Biochemist: The target is the proteic killer suppression protein: MLVIFERDYLKELYDNGQASDKKHRFQPQIVRKYTRVIDLMNEVQNVQTLTQYGSLHYEKLHGDKAGLSSVRVNDQYRIEFREILKGEQTIAEVVSITELSNHYK

The starting binder is a nanobody, numbered sequentially along its chain: QVQLVESGGGLVQPGRSLRLSCAASGYTFRIFLMAWYRQAPGKQRELVASIATGFAPIYADSVKGRFTISRDNGKNTVYLQMNSLKPEDTAVYYCNVRSGGYWGQGTQVTVSS

Predicted starting complex, target first:
């Protein structure tokens, strides 16, 4: 599946293992798990296949974040993303990563 | 050149077991995701099971509890243990590495009285 990063720090975490922005310094264990989830997103065919991984706890977000989806990194962090649909598709084959978010904030 | 070689297919009676193997060769990096697909005559190819490093395996609903995917750690070999085989499991089974990237030639599994 195609993965796009909406913010520089998200791409830097995946590519370099750390972000240059001081506001986005995460523990190495979180970065490793984030990277593994992004690797899985790159390897699966679409979001439907992604939803079959139970440990990810895929969900569509509501309220202020309606239109976004999330998957879990650990007890504290999740990856939030947009599902990009082309034409009349009902299952996304492109995702756009918006945030590595603290789950309890 | 990356090559995938499936083996272990055959003709078996309903209720019996088969174990499929897929050996990947021609590259030196670790493979993150390996999968088994199957295609019955006149049907679309469907995902049977997949295994990715660090994640629990996933299975098609029709095979849950009967089939087990496994992988030899540090090696590029994936297995599909198929128990309690049914006639509807009859298909060509394909090994896949990386979604849509590398495919084997397939191995025929036929479950018939």
């Amino acid at each position: 599946m195609l993965v796009i990063f909406e913010r520089d720090y998200l791409k830097e975490l995946y590519d370099n293992g750390q972000a240059s922005d001081k506001k986005h310094r995460f523990q190495p264990q979180i970065v490793r798990k984030y990277t593994r989830v992004i690797d899985l997103m790159n390897e699966v065919q679409n979001v439907q296949t992604l939803t079959q991984y139970g440990s990810l706890h895929y969900e569509k977000l509501h309220g202020d974040k309606a239109g976004l989806s999330s998957v879990r990194v650990n007890d504290q962090y999740r990856i939030e993303f947009r599902e990009i649909l082309k034409g009349e598709q009902t299952i996304a084959e492109v995702v756009s990563i918006t945030e590595l978010s603290n789950h309890y904030k | 050149q990356v090559q995938l070689v499936e083996s272990g297919g055959g003709l078996v009676q309903p209720g019996r077991s088969l174990r499929l193997s897929c050996a990947a060769s021609g590259y030196t990096f670790r493979i993150f995701l390996m999968a088994w697909y199957r295609q019955a005559p006149g049907k679309q190819r469907e995902l049977v099971a997949s295994i990715a490093t660090g994640f629990a395996p996933i299975y098609a609903d029709s095979v849950k509890g009967r089939f087990t995917i496994s992988r030899d750690n540090g090696k590029n070999t994936v297995y599909l243990q198929m128990n309690s085989l049914k006639p509807e499991d009859t298909a060509v089974y394909y090994c896949n590495v990386r979604s849509g990237g590398y495919w084997g030639q397939g191995t025929q599994v036929t479950v018939s009285s």

Structural biologist: Every structure and binding effect we discuss is computed rather than measured.

Biochemist: The binder's A52, in CDR2, grazes the target's L40 and Y53. With A52W, is binding tightened or loosened?

Structural biologist: Loosened, by the look of the prediction. No reliable binding arrangement emerges, perhaps because tryptophan is too large for the space alanine occupies. Alanine stays.

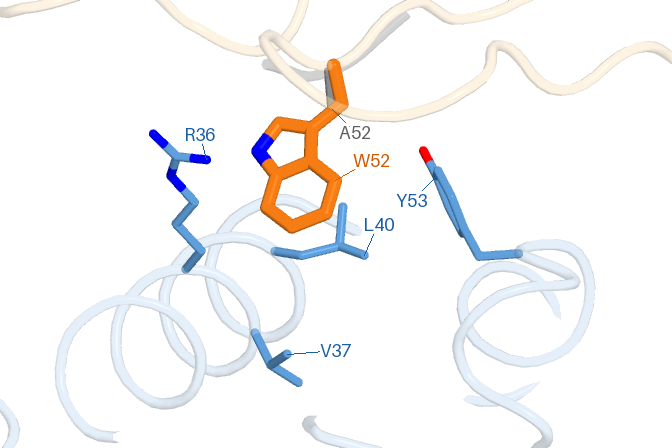
A52W on the earlier pose, near target R36, V37, L40 and Y53, with the old side chain gray, the new one orange and target residues blue. Dashes in these pictures mark polar contacts in a single prediction; the text counts only contacts that most of the models share.

Biochemist: I58 in CDR2 rests against the target's Q52 and Y53. How does I58T alter the interaction?

Structural biologist: The predicted interaction is diminished, and the variant cannot be placed with confidence. The smaller, polar threonine probably covers that tyrosine less well, so we keep isoleucine.

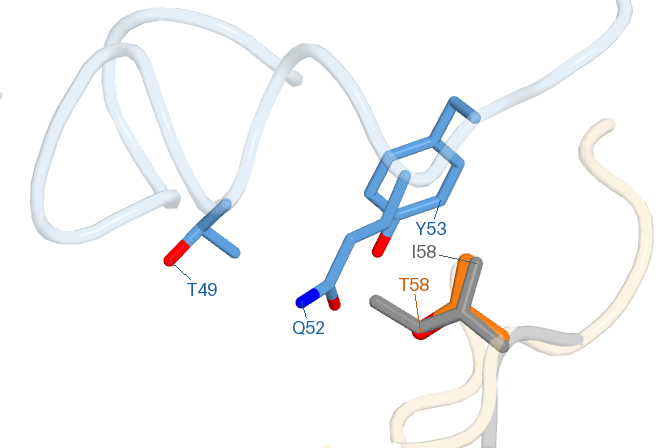
I58T beside target T49, Q52 and Y53.

Biochemist: F32 in CDR1 lies against the target's D39, L40 and E43. Does F32I hurt or help?

Structural biologist: It is predicted to help, and becomes the working design. Isoleucine retains only the E43 contact, so added contact is not the explanation; a compact, branched side chain may simply fit more easily beside this helix.

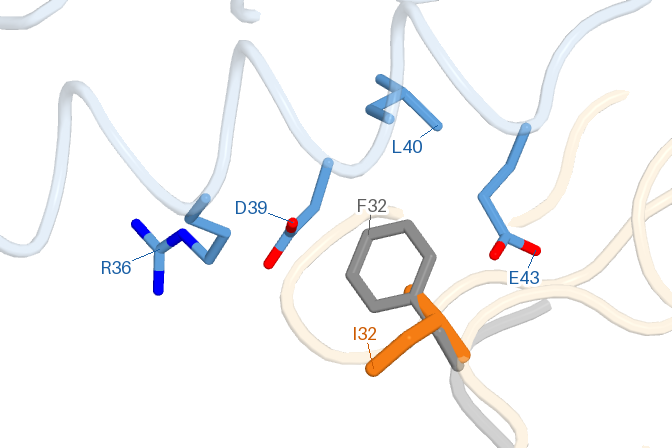
F32I with target R36, D39, L40 and E43.

Biochemist: Suppose I introduce L33Y in CDR1 and G100H in CDR3. The leucine touches the target's E43, while the glycine has no stable partner. What happens to binding?

Structural biologist: Predicted binding decreases, so neither is kept. Tyrosine still meets E43 and histidine finds no partner. The binder's R98 gains contact with E43, but its I32 and S99 lose their hold, suggesting that the loops shift.

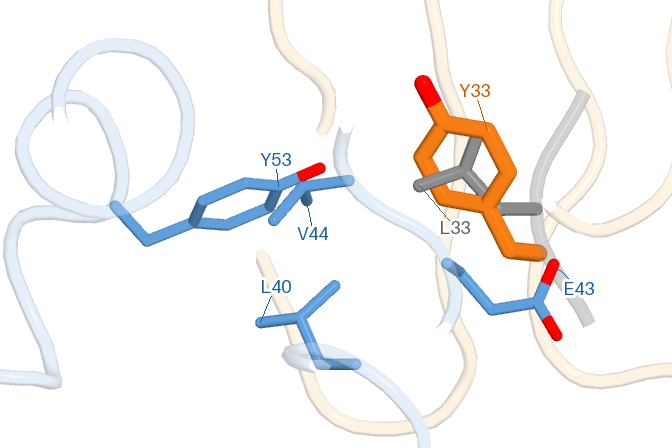
L33Y among target L40, E43, V44 and Y53.

Biochemist: In the working design, CDR3's R98 only brushes the target's E43. Does R98Q tighten or loosen binding?

Structural biologist: It loosens it in the model, leaving no convincing pose. Arginine stays; its positive charge may matter near this glutamate even without close contact.

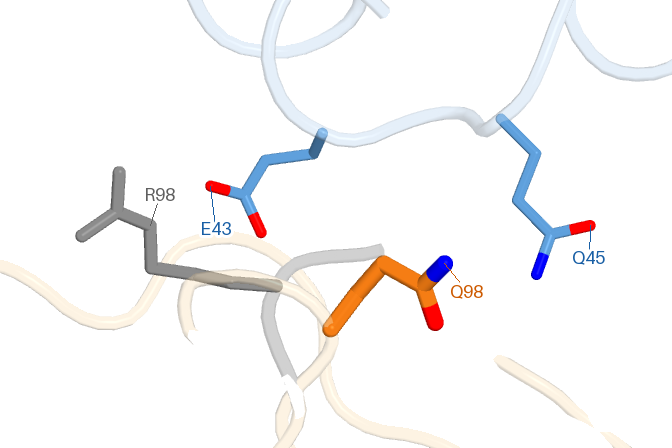
R98Q near target E43 and Q45.

Biochemist: G54 in CDR2 hardly reaches the target's R36. How does G54E alter the interaction?

Structural biologist: It leaves the predicted interaction about the same. Glutamate lies against R36 and forms a salt bridge, but the binder's S99 loses contact with target V44 and its hydrogen bond to the Q45 backbone. Gain and loss may cancel, and glycine remains.

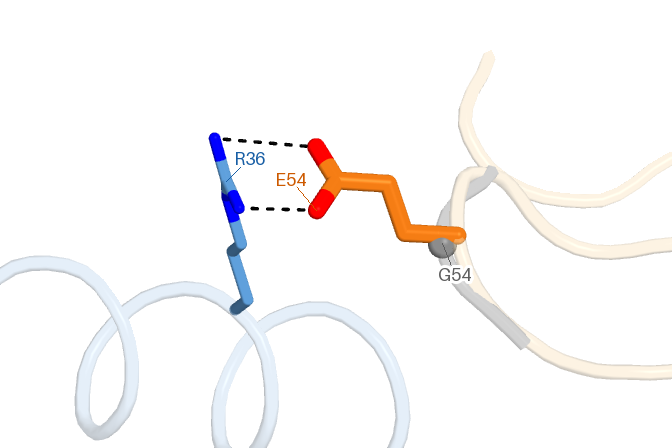
G54E beside target R36.

Biochemist: S99 in CDR3 touches the target's V44 and Q45 and makes that backbone hydrogen bond. Say whether S99P hurts or helps.

Structural biologist: It helps greatly in the prediction and joins the working design. Proline settles against target E43, as does the binder's R98. Target Y53 gains contact with the binder's A52 but loses a hydrogen bond to its S50. Proline restricts the backbone, so it plausibly holds CDR3 in a favorable shape.

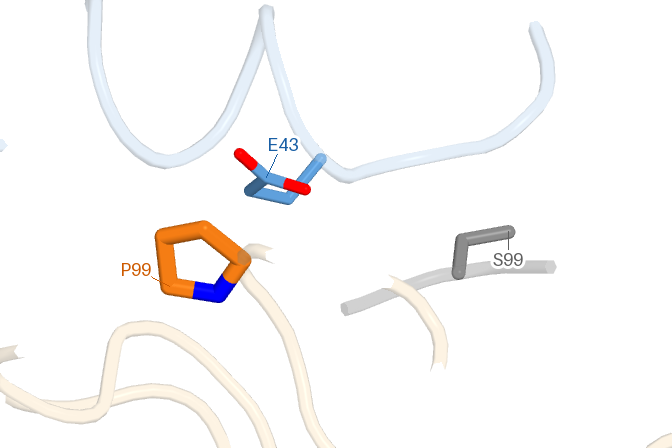
S99P beside target E43, with the old binder laid onto the new pose.

Biochemist: What happens if I combine G54N and A56V in CDR2? The old residues just skim the target's R36 and Y53, respectively.

Structural biologist: Predicted binding decreases sharply, with no dependable pose, and both are dropped. Since position 54 tolerates glutamate, crowding by valine is a reasonable suspicion, but the pair does not separate the effects.

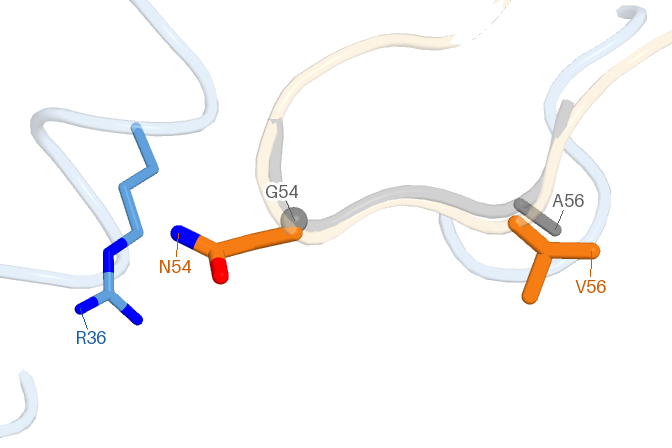
G54N and A56V with target R36.

Biochemist: CDR1's F29 has no lasting target contact, and CDR2's G54 still just skims target R36. With F29R and G54Y, is binding tightened or loosened?

Structural biologist: Tightened, according to the prediction, and both enter the working design. Tyrosine lies against R36, the new arginine has no steady partner, and the binder's A52 eases off target Y53. An aromatic ring against arginine is often favorable, though F29R could also contribute, perhaps through its charge.

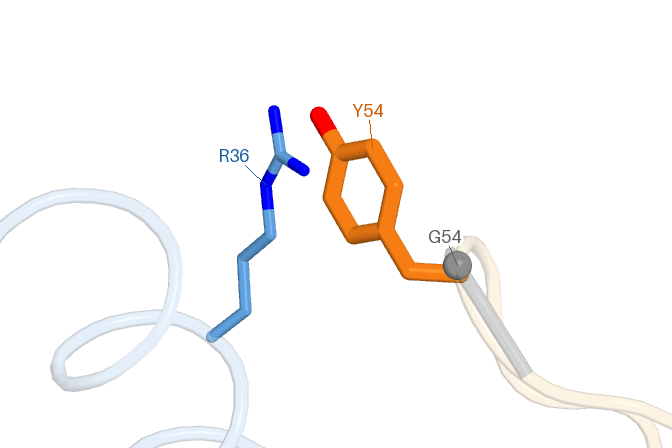
G54Y beside target R36.

Biochemist: The binder's I32 contacts target D39 and E43, and its P99 contacts E43. How do I32N and P99H together alter the interaction?

Structural biologist: The computed interaction is greatly diminished, so neither is kept. Asparagine hydrogen-bonds to E43, while histidine touches target M1 and bonds to the backbone of E43, V44 and Q45. The binder's L33 and S50 gain hydrogen bonds too. However, the salt bridges from binder R30 to target D39 and from binder R98 to E43 disappear. The new bonds apparently cannot make up for those bridges and the lost proline.

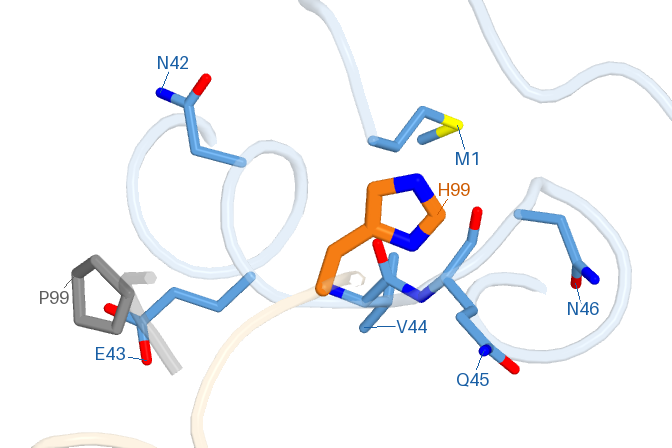
P99H with target M1 and N42 through N46, the old binder laid onto the new pose.

Biochemist: The binder's L33 still leans on target E43. Does L33Y alone hurt or help?

Structural biologist: It hurts badly in the model. Tyrosine only grazes target E43, V44 and Y53, although the binder's A52 regains contact with Y53. The larger, flat ring probably cannot nestle where leucine does, so leucine stays.

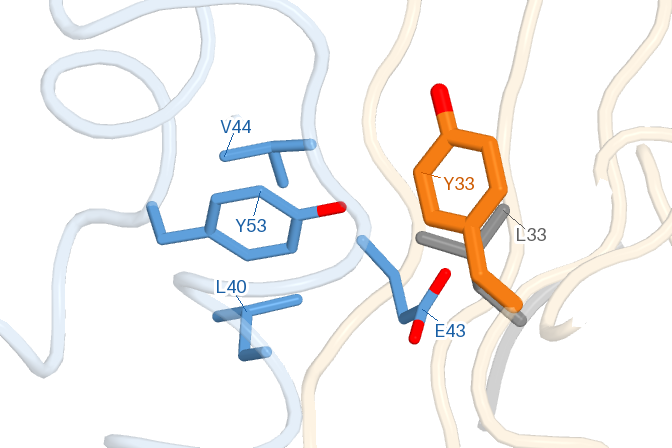
L33Y with target L40, E43, V44 and Y53.

Biochemist: Suppose I introduce A52M and R98K. The alanine lightly touches target L40 and Y53; the arginine holds target E43 by packing, a salt bridge and a hydrogen bond to its backbone. What happens?

Structural biologist: Predicted binding falls steeply, and both are set aside. Methionine reaches target D39 and L40, while the binder's L33 loses E43. Lysine keeps the packing and hydrogen bond but lacks the salt bridge. Either methionine's bulk or lysine's different geometry could be responsible.

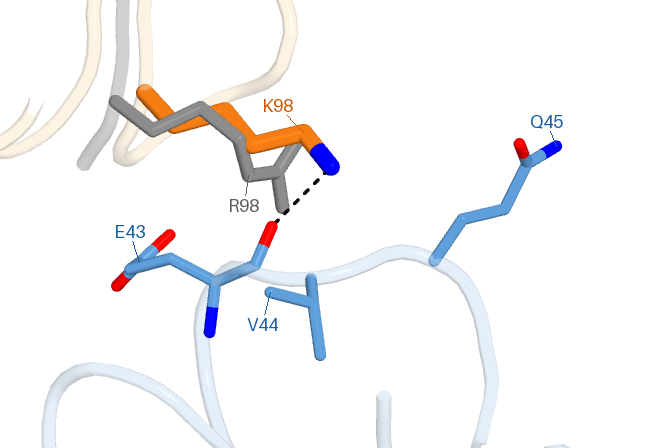
R98K near target E43, V44 and Q45.

Biochemist: With R98N alone, replacing that same arginine on target E43, is binding tightened or loosened?

Structural biologist: Loosened, going by the model. Asparagine touches E43 but makes neither the salt bridge nor the backbone hydrogen bond, though the binder's S50 regains its bond to target Y53. Length and charge both seem useful, and arginine remains.

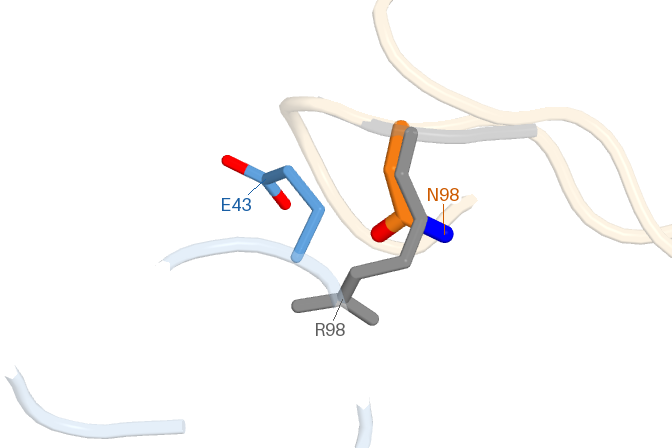
R98N beside target E43.

Biochemist: CDR1's R30 forms a salt bridge with target D39, and CDR2's I58 covers target Q52 and Y53. How do R30H and I58Q alter the interaction?

Structural biologist: The modelled interaction is diminished, so neither carries forward. Histidine, shorter and mostly uncharged, has no stable contact, while glutamine keeps isoleucine's partners. The missing bridge is a likely cost, but greater polarity at 58 may matter too.

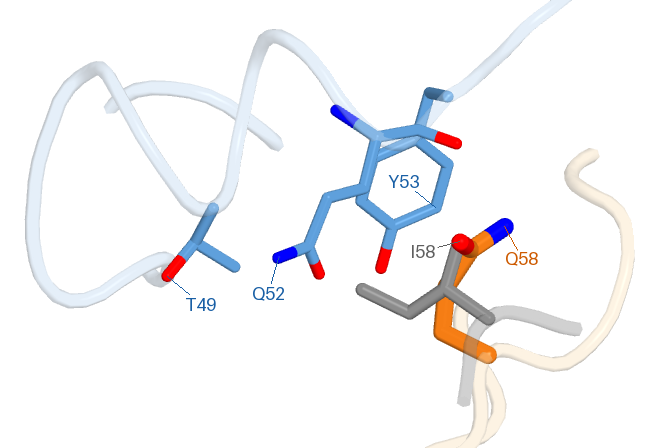
I58Q with target T49, Q52 and Y53.

Biochemist: The binder's I32 sits against target D39 and E43, and its I58 against Q52 and Y53. Do I32L and I58L hurt or help?

Structural biologist: They are predicted to hurt, and both isoleucines stay. The leucines touch the same residues, so the contacts do not explain it. Branching close to the backbone may matter at one or both sites.

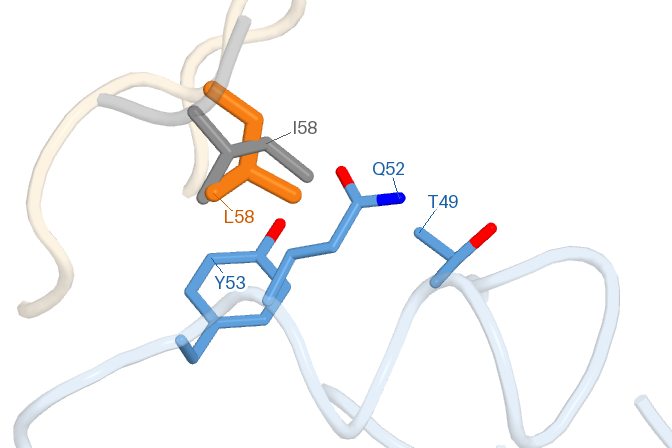
I58L with target T49, Q52 and Y53.

Biochemist: The binder's P99 rests on target E43. What happens if I introduce P99G?

Structural biologist: Expected binding decreases greatly, so proline stays. Glycine makes a backbone hydrogen bond with E43 and the binder's S50 bonds to target Y53, but its R30 loses the bridge to target D39. This fits the idea that a constrained loop is worth more here than extra hydrogen bonds.

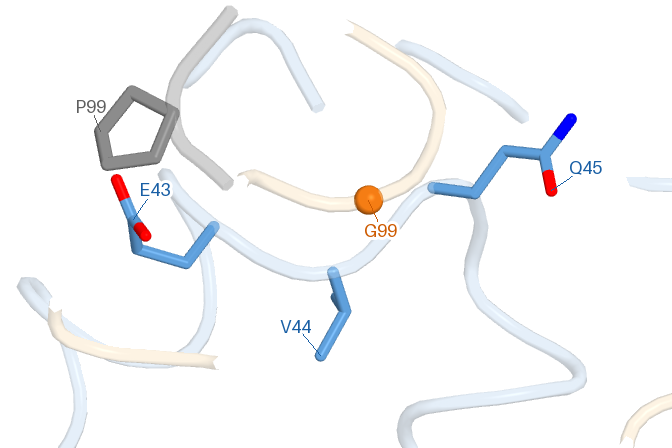
P99G with target E43, V44 and Q45, the old binder laid onto the new pose.

Biochemist: In CDR2, F55 nestles among target R36, V37, L40, Y53 and L56, while Y59 scarcely meets target Q52. With F55L and Y59L, is binding tightened or loosened?

Structural biologist: Much loosened, the prediction suggests, and neither is kept. The binder sits differently, with its L55 against target L40 and E43, a backbone hydrogen bond to E43, and no steady contact at 59. Losing the ring from that largely hydrophobic patch is the likelier cause, though it is not isolated.

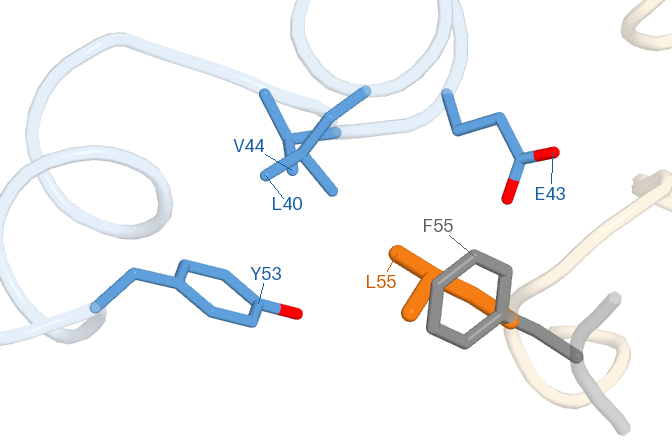
F55L with target L40, E43, V44 and Y53, the old binder laid onto the new pose.

Biochemist: With the binder's F55 in that patch and its P99 on target E43, do F55Y and P99R hurt or help?

Structural biologist: They hurt predicted binding severely and are dropped. Tyrosine keeps target L40, Y53 and L56 but loses R36 and V37. Arginine hardly reaches E43, and the salt bridges from the binder's R30 and R98 vanish. Replacing proline can be very costly by itself, so the tyrosine's share is uncertain.

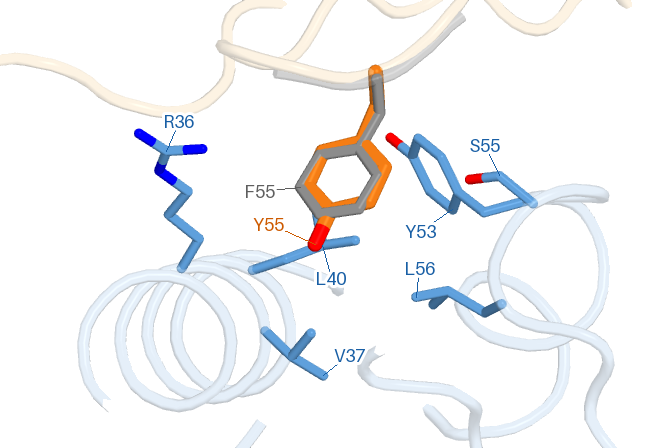
F55Y among target R36, V37, L40, Y53, S55 and L56.

Biochemist: Which design comes out best overall?

Structural biologist: The one carrying the mutations F29R, F32I, G54Y and S99P. It is predicted to bind far better than the start, with a confidently modelled interface: QVQLVESGGGLVQPGRSLRLSCAASGYTRRIILMAWYRQAPGKQRELVASIATYFAPIYADSVKGRFTISRDNGKNTVYLQMNSLKPEDTAVYYCNVRPGGYWGQGTQVTVSS

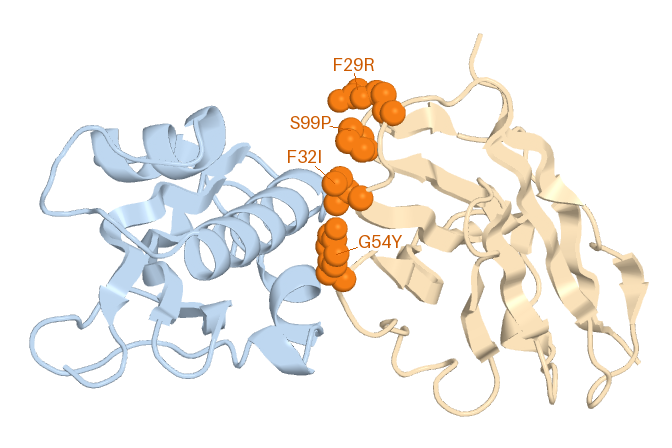
The whole final complex, with the target pale blue, the binder pale orange and side chains that differ from the start as orange spheres.

Biochemist: So what does this target want from a binder?

Structural biologist: The predictions favor covering two neighboring surfaces. On the more hydrophobic one, the binder's F55 sits among target R36, V37, L40, Y53 and L56, and its I58 covers Q52 and Y53. Tyrosine at binder position 54 adds contact with R36, although its benefit is seen only alongside F29R.

On the acidic surface, they favor arginines at binder positions 30 and 98, bridging to target D39 and E43. Around E43 they favor compact nonpolar side chains: isoleucine at 32, leucine at 33 and especially proline at 99. The framework's Y37 also contacts target Q45.

They argue against bulk at binder position 52, aromatic rings at 32 and 33, polar replacements at 58, neutral amides at 98 and giving up proline at 99. Changes at 55 also look risky, though they appear only in pairs. Extra hydrogen bonds do not improve predicted binding when they come at the cost of the salt bridges or the proline.